Mutating a minibinder against a Trm112 family protein

The target, a Trm112 family protein from Nitrospirota (possibly a single domain of it): MRFGEGLRRAQGGVMAETKDFSGKVNIDQELLAILCCPETKQDVVLANDALIARLNDRIAKRELKNKAGQPVSEKLDGGLIRADKKILYPIREDIPVMLIEEGIPIEGLA

The starting design, a minibinder of 68 residues: SFIQELLEKIGMRGKNIEELTPQQLRVVIKNAKDVGEEVQQIIIDVFAKKEGISREEAIKKFEKILNQ

Predicted starting complex, target first:
């Protein structure tokens, strides 16, 4: 019950500023059923948490670009992955961004 | 129509804007930054109707979603 009030001072260093992903993205199944890739019309599904974490690590290192060649600078709350697993569309604040140029190539990362 | 073109552009298949749920409409709004004012006003009117809110309240929510 007592977890190290003294130890917490030394260990609890606030490392991550972006712990605001404590809740899951809230995307209902009806929305997923009607969305498709705007480029290829393939189905999309919700990306798993491990992929999102890897992408967010690359974002923090400034190593991720979208299809327009722009650096992805904001963390993802989630993503919609295209059925062929080559493109991810970002989800921020429970809203997918479904623009072709904002898609994130994920080949080799998924 | 311009609305149908928008829905196709963002990958929403087989739907008319009047058929969308409020969450689905928020996706349309988020991806409507570059559409013309006439299309935006239609989206706002549909959104107000589906949310059961005034047009003024719908405009405020529309702008919030666009700018997030």
């Amino acid at each position: 019950m007592r977890f190290g009030e003294g130890l917490r001072r030394a260990q609890g260093g606030v490392m991550a500023e972006t712990k605001d992903f404590s809740g899951k993205v809230n995307i209902d199944q009806e929305l997923l059923a009607i969305l498709c890739c705007p480029e290829t019309k393939q189905d999309v599904v919700l990306a798993n948490d491990a992929l999102i974490a890897r992408l967010n690590d690359r974002i923090a290192k400034r190593e991720l670009k979208n299809k327009a060649g722009q650096p992805v600078s904001e963390k993802l709350d989630g993503g919609l992955i295209r059925a062929d697993k080559k493109i991810l569309y970002p989800i921020r604040e429970d809203i997918p961004v479904m623009l072709i140029e904002e898609g994130i190539p994920i080949e080799g990362l998924a | 129509s311009f609305i149908q073109e928008l829905l196709e552009k963002i990958g929403m298949r087989g739907k008319n804007i009047e058929e969308l749920t409020p969450q689905q409409l928020r996706v349309v709004i988020k991806n409507a930054k570059d559409v013309g004012e006439e299309v935006q006003q239609i989206i706002i009117d549909v959104f107000a109707k589906k949310e059961g809110i005034s047009r003024e309240e719908a405009i405020k929510k529309f702008e919030k979603i666009l700018n997030q």

The site spanned two stretches of the target. One ran from N26 to D43 and included a short helix bearing the hydrophobic L31 and I34. The other was a loop from E93 to L99, with a greasy run of I95, P96, V97 and M98. The binder met the first stretch with the end of helix 1 and the following loop, and reached both with helix 2.

All structures and outcomes here were computed, with changes in binding taken from a structure prediction model's assessment of each interface, and nothing was measured. A script chose the mutations and applied them to the template, meaning the best design up to that point.

The K30R variant, changed in binder helix 2, brought no predicted gain or loss, and the template stayed. The lysine had rested against target I95. Arginine kept that contact, reached target V97 and hydrogen bonded to the backbone of target R92 and I95. Its guanidinium group offers more hydrogen bond donors, but the extra contacts brought no evident benefit.

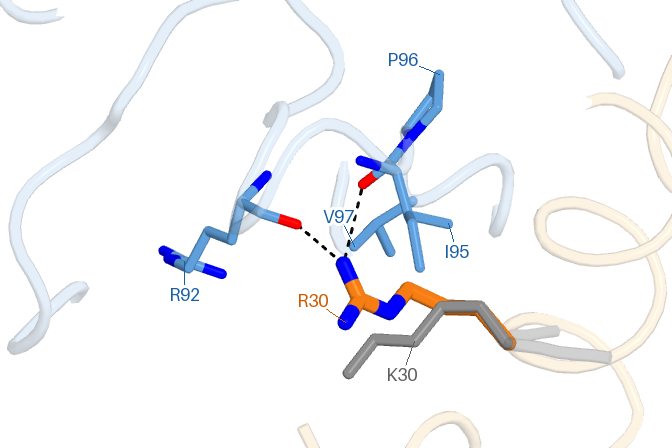
K30R beside target R92, I95, P96 and V97, with the old side chain in gray, the new one in orange and target residues in blue. In every panel, a dashed line is a polar contact in that particular model; the discussion ignores those that don't recur across predictions.

Q68I, at the binder's C-terminus, was expected to leave affinity intact and was not kept. Glutamine had leaned on target E93, whereas isoleucine found no lasting partner. That terminal contact apparently contributed little.

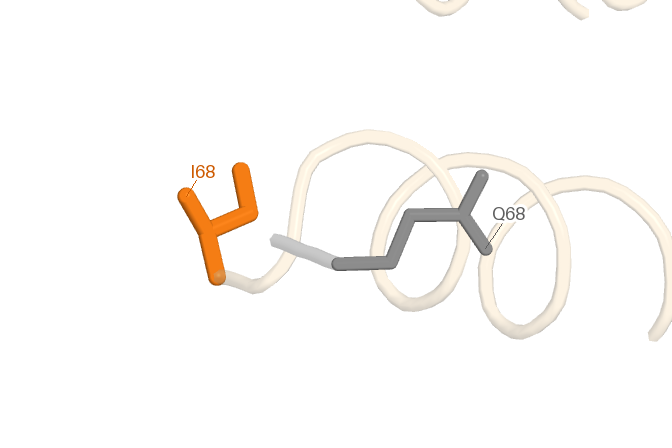
Q68I, with the old binder laid onto the new pose and no target residue near enough to draw.

Under E56D, in binder helix 4, predicted binding was unaffected, so the template remained. Neither residue engaged the target consistently, and the mutation only shortened a side chain while preserving its charge.

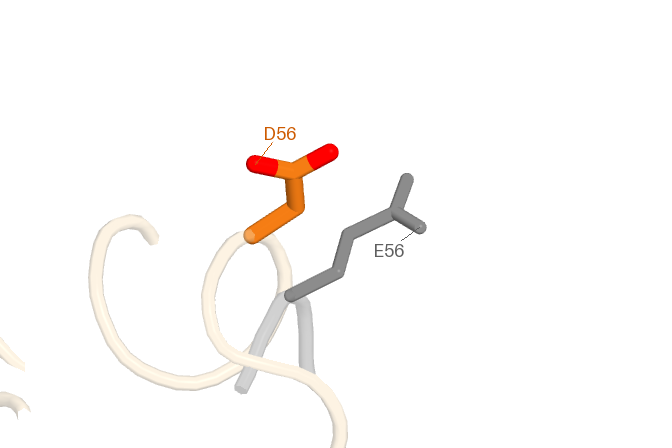
E56D, with no target residue close enough to draw.

With I10T, at the end of binder helix 1, the complex was predicted to form less readily, and the variant was dropped. Isoleucine had only grazed target L35, C36, P38, M98 and L99, yet with threonine the model could not place the binder reliably. Those neighbors are largely nonpolar, so a smaller, polar residue may suit them poorly, or may weaken the binder's own core.

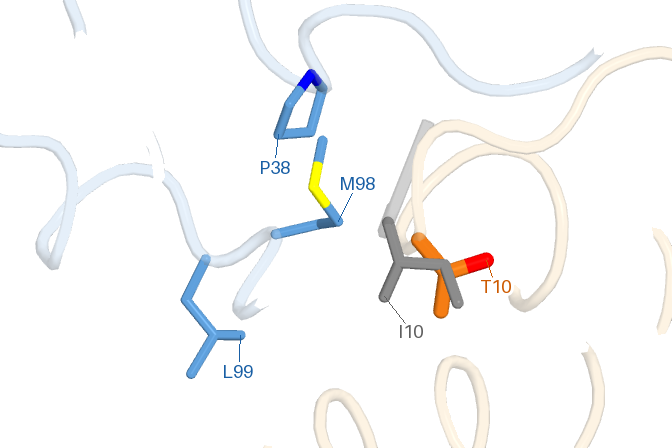
I10T near target P38, M98 and L99.

G11W+R26F was predicted to associate less readily than the template and was discarded. Binder G11, in the loop after helix 1, had formed a backbone-to-backbone hydrogen bond with target C36, while binder R26 in helix 2 had just brushed target I95. The variant's docking was uncertain. Glycine allows close approach and backbone angles that tryptophan resists, making it a plausible culprit, though the two mutations were not separated.

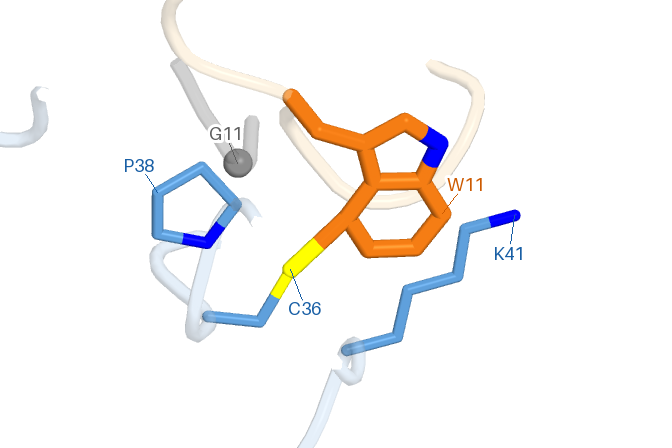
G11W with target C36, P38 and K41.

The K15E variant was a keeper, predicted to bind better, and became the template. In the same binder loop, lysine had lain against target I34, which glutamate only skimmed. The gains came elsewhere: binder R13 hydrogen bonded to the backbone of target K41, binder T21 met target E30, and binder Q24 bonded to that residue's backbone. The charge reversal may have helped the loop settle into a more useful position.

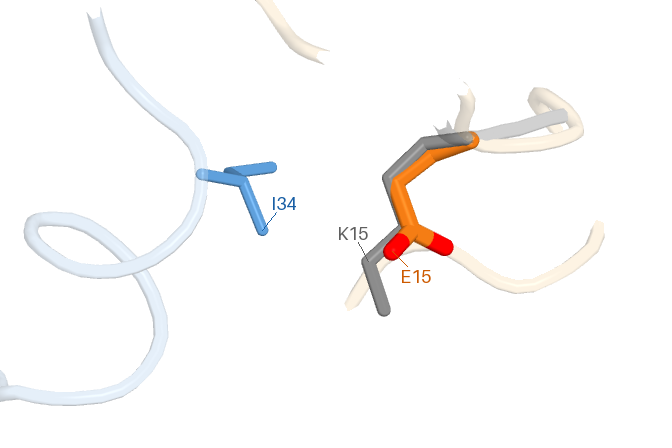
K15E next to target I34.

E8K, in binder helix 1, was expected to raise affinity and was carried forward. Both glutamate and lysine hydrogen bonded to target K41 through their backbone, which does not require any particular side chain. The contacts did not explain the improvement.

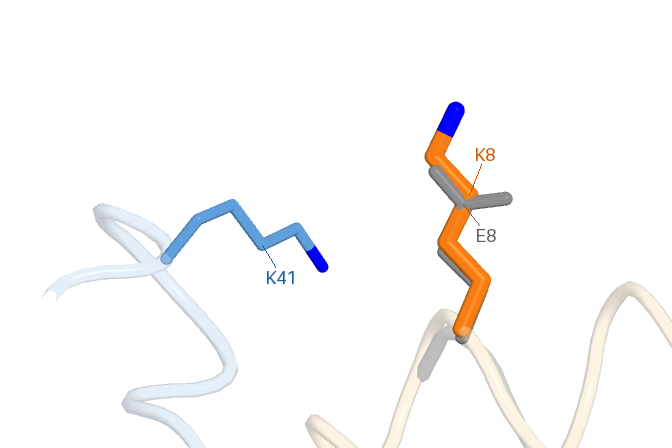
E8K next to target K41.

Under Q24A+R26Y, both in binder helix 2, predicted binding was better, and the pair joined the template. Glutamine had bonded to the backbone of target E30 and pressed against target L31 and I34, while alanine merely grazed L31. Tyrosine gave up the arginine's faint contact with target I95. Elsewhere, binder T21 gained a hydrogen bond to target D28, and binder Q23 settled against target I27 and D28, although binder V27 lost target L31 and binder N31 lost target L99. A smaller residue at 24 may have let the helix reseat, but neither mutation was tested alone.

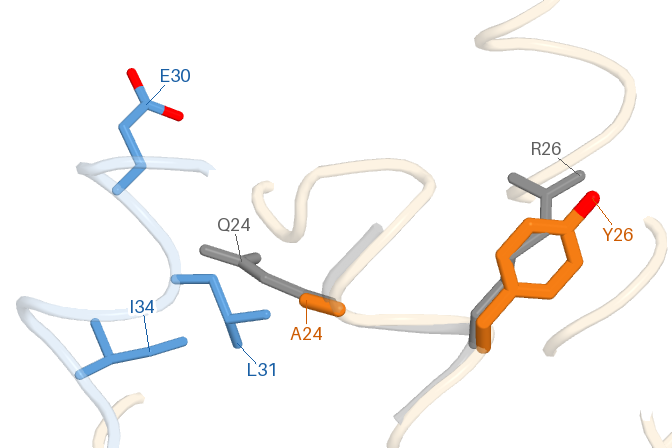
Q24A+R26Y, with target E30, L31 and I34.

With T21R, in the binder loop just before helix 2, the complex was predicted to form less readily, and the template was retained. Threonine had hydrogen bonded to target D28 and touched both it and target E30. Arginine formed a salt bridge with E30 but let go of D28. Binder V27 and N31 recovered their contacts with target L31 and L99, while binder I65 lost one with target I95. An exposed salt bridge on a long, flexible side chain may be a poor trade for a short hydroxyl's hydrogen bond.

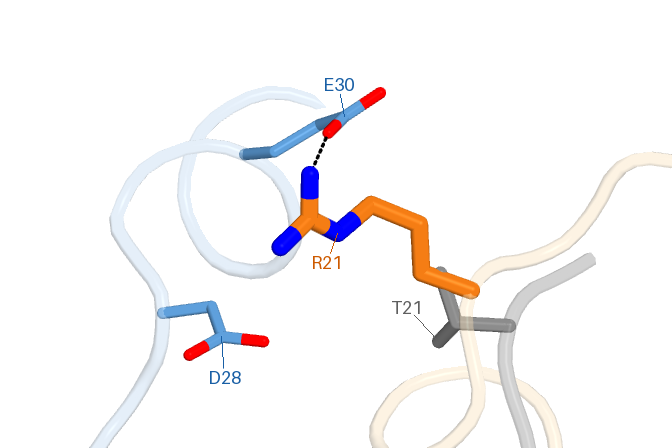
T21R with target D28 and E30, the old binder laid onto the new pose.

G11Q+R13Y+Q68R was predicted to associate far less readily than the template and was rejected. No dependable binding mode emerged. Binder R13 had been a hub in the loop after helix 1, pairing its backbone with target I34, lying against target I34 and C36, bonding to the backbone of target K41 and forming a salt bridge with target D43. Tyrosine cannot supply that positive charge. The variant also replaced the glycine bonded to target C36 and the terminal glutamine beside target E93, so the loss could not be assigned to one mutation.

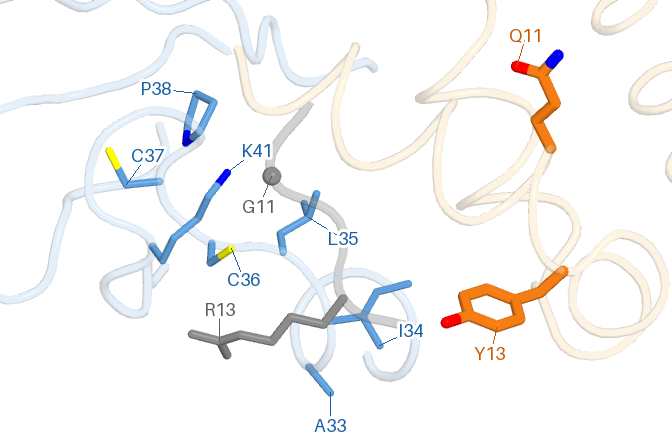
R13Y and G11Q with target A33 through P38 and K41, the variant laid onto the earlier design's pose.

The I10H+L20E+N31T variant was a drop, with much worse predicted binding and no trustworthy placement. Binder N31 in helix 2 had hydrogen bonded to the backbone of target P96 and M98 and nestled against target V97 and M98. An asparagine amide can both donate and accept hydrogen bonds along an exposed backbone, a reach that threonine probably lacks. The other mutations put polar groups where binder I10 had brushed target P38 and M98 and binder loop residue L20 had brushed target I34. Any of these could have contributed.

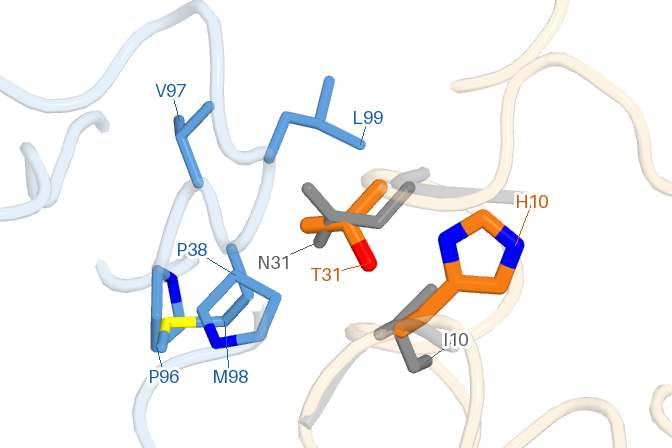
N31T and I10H with target P38 and P96 through L99.

I10V+G11L was expected to lower affinity sharply and was not kept. The model again failed to settle on a complex. Valine only trimmed the binder side chain near target P38 and M98, whereas leucine added bulk where the binder backbone had paired with target C36. Replacing G11 had now accompanied a loss with tryptophan, glutamine and leucine, which suggested a need for glycine, though each came with other mutations.

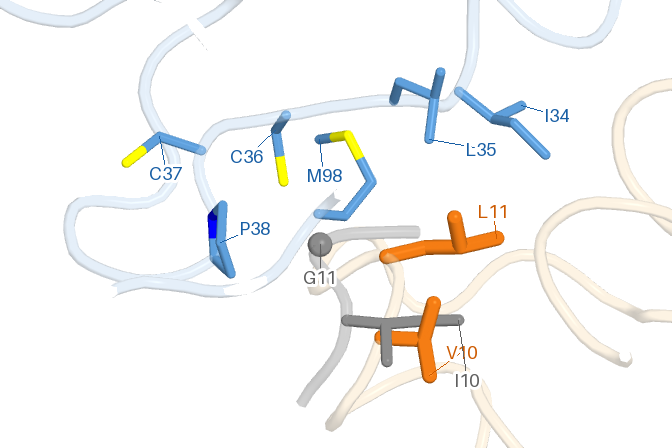
G11L and I10V with target I34 through P38 and M98, the variant laid onto the earlier design's pose.

Under K8D+V27W, predicted binding was far worse, and the template stood. Binder K8 had made its backbone bond to target K41, and binder V27 in helix 2 had sat against target P96. The variant's position on the target was unresolved. Tryptophan may simply have been too large for the space that valine filled.

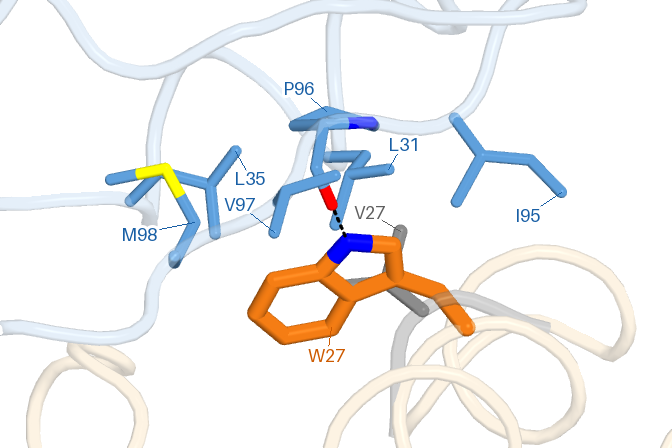
V27W among target L31, L35 and I95 through M98.

With K8D+K9E+T21S, the complex was predicted to form more readily, and this variant became the template. Binder D8 kept the backbone bond to target K41 and added a salt bridge to it. Next along helix 1, E9 grazed target P38 as the lysine had, and also M98. Binder S21 preserved the hydrogen bond to target D28 while shedding threonine's other contacts with D28 and E30. Binder V27 regained target L31, and binder Q23 eased off target D28. The salt bridge may have helped, but it was not isolated, and lysine had earlier beaten glutamate at position 8, so charge alone was no explanation. The presence of K8D here also pointed to V27W as the likelier problem in the previous variant.

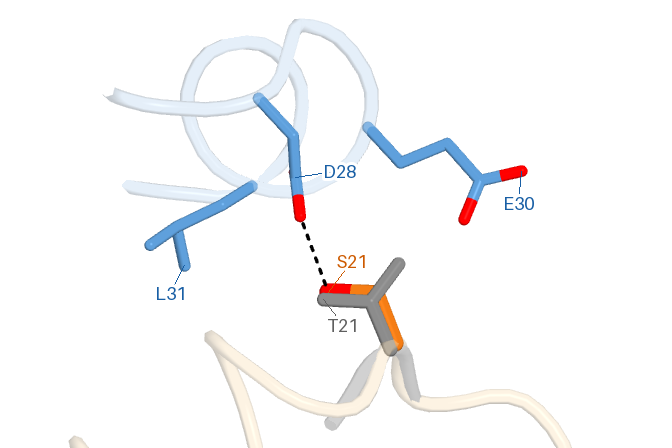
T21S with target D28, E30 and L31.

K30R+K61E+E63L was predicted to associate far less readily than the template and was set aside. Binder R30 lay against target I95 just as lysine had, and positions 61 and 63 in binder helix 4 had no persistent target contact before or after. However, binder I65 lost target I95, and binder Q68 lost a hydrogen bond to target E93. Since K30R alone had been neutral on an earlier template, the helix 4 mutations may have disturbed the binder's C-terminal end.

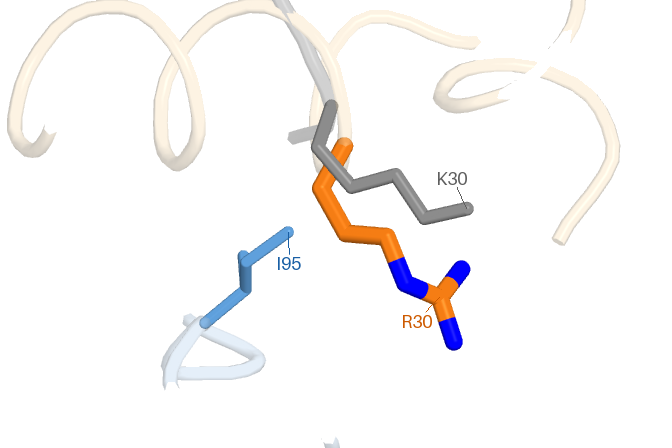
K30R next to target I95.

The M12I+I42E+K64R variant was dropped for worse predicted binding. Isoleucine at binder loop position 12 kept methionine's contact with target I34, while positions 42 in helix 3 and 64 in helix 4 stayed clear of the target. Binder Q23 regained its packing against target D28, but binder S21 lost its hydrogen bond there. The branched isoleucine might have shifted the loop, or the charge at 42 might have unsettled the binder's fold.

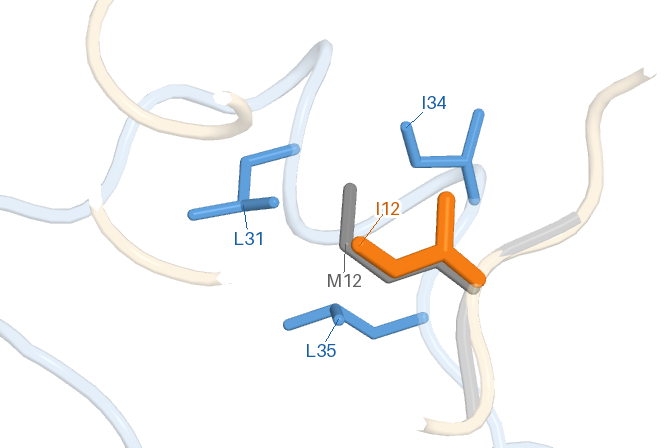
M12I with target L31, I34 and L35.

M12I+K30R+K60R was expected to lower affinity greatly and was also left behind. Binder I12 still touched target I34, binder R30 still touched target I95, and position 60 in helix 4 remained out of contact. The bond from binder S21 to target D28 vanished again, casting suspicion on the shared M12I without isolating it. The contacts did not account for the size of the loss.

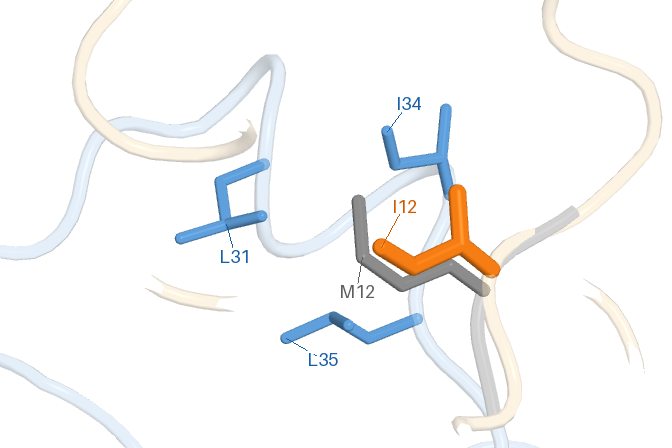
M12I beside target L31, I34 and L35.

The best design overall was the K8D+K9E+T21S variant, which differed from the start by E8D+K9E+K15E+T21S+Q24A+R26Y. It was predicted to bind far better than the starting design, with a confidently modelled interface.

Its sequence: SFIQELLDEIGMRGENIEELSPQALYVVIKNAKDVGEEVQQIIIDVFAKKEGISREEAIKKFEKILNQ

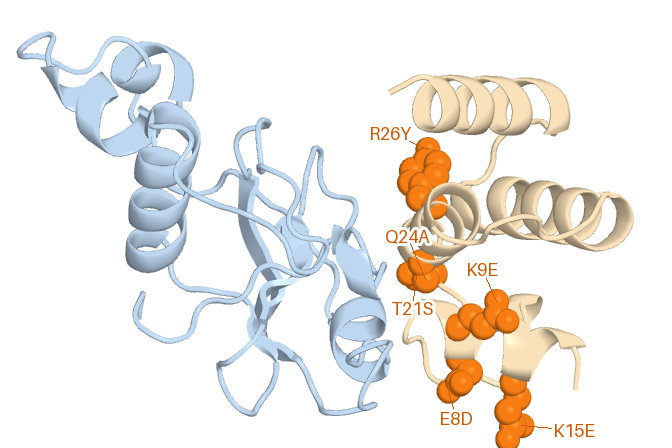
The whole final complex, with the target in pale blue, the binder in pale orange and side chains that differ from the start as orange spheres.

The predictions favor a binder that pairs with this target's exposed backbone and covers the hydrophobic residues nearby. In the loop after binder helix 1, that means glycine at 11 against target C36, methionine at 12 on target I34, and arginine at 13 reaching target K41 and D43. In helix 2, it means glutamine at 23 bonding to the backbone of target N26, D28 and D94, a compact valine at 27 against target L31 and P96, and asparagine at 31 bonding to the backbone of target P96 and M98. Binder K30 and I65 cover target I95. Support for several of these preferences comes only from contacts or combined mutations.

Around that core, the predictions favor a small hydroxyl at binder position 21 for target D28, glutamate over lysine at 15, and alanine at 24 together with tyrosine at 26. Aspartate at 8 can pair with target K41, although lysine also served there. They argue against a polar residue at 10, arginine at 21 and, less directly, any side chain at 11, bulk at 27 or isoleucine at 12. They also advise care with binder positions away from the target, since several variants that changed them fared worse.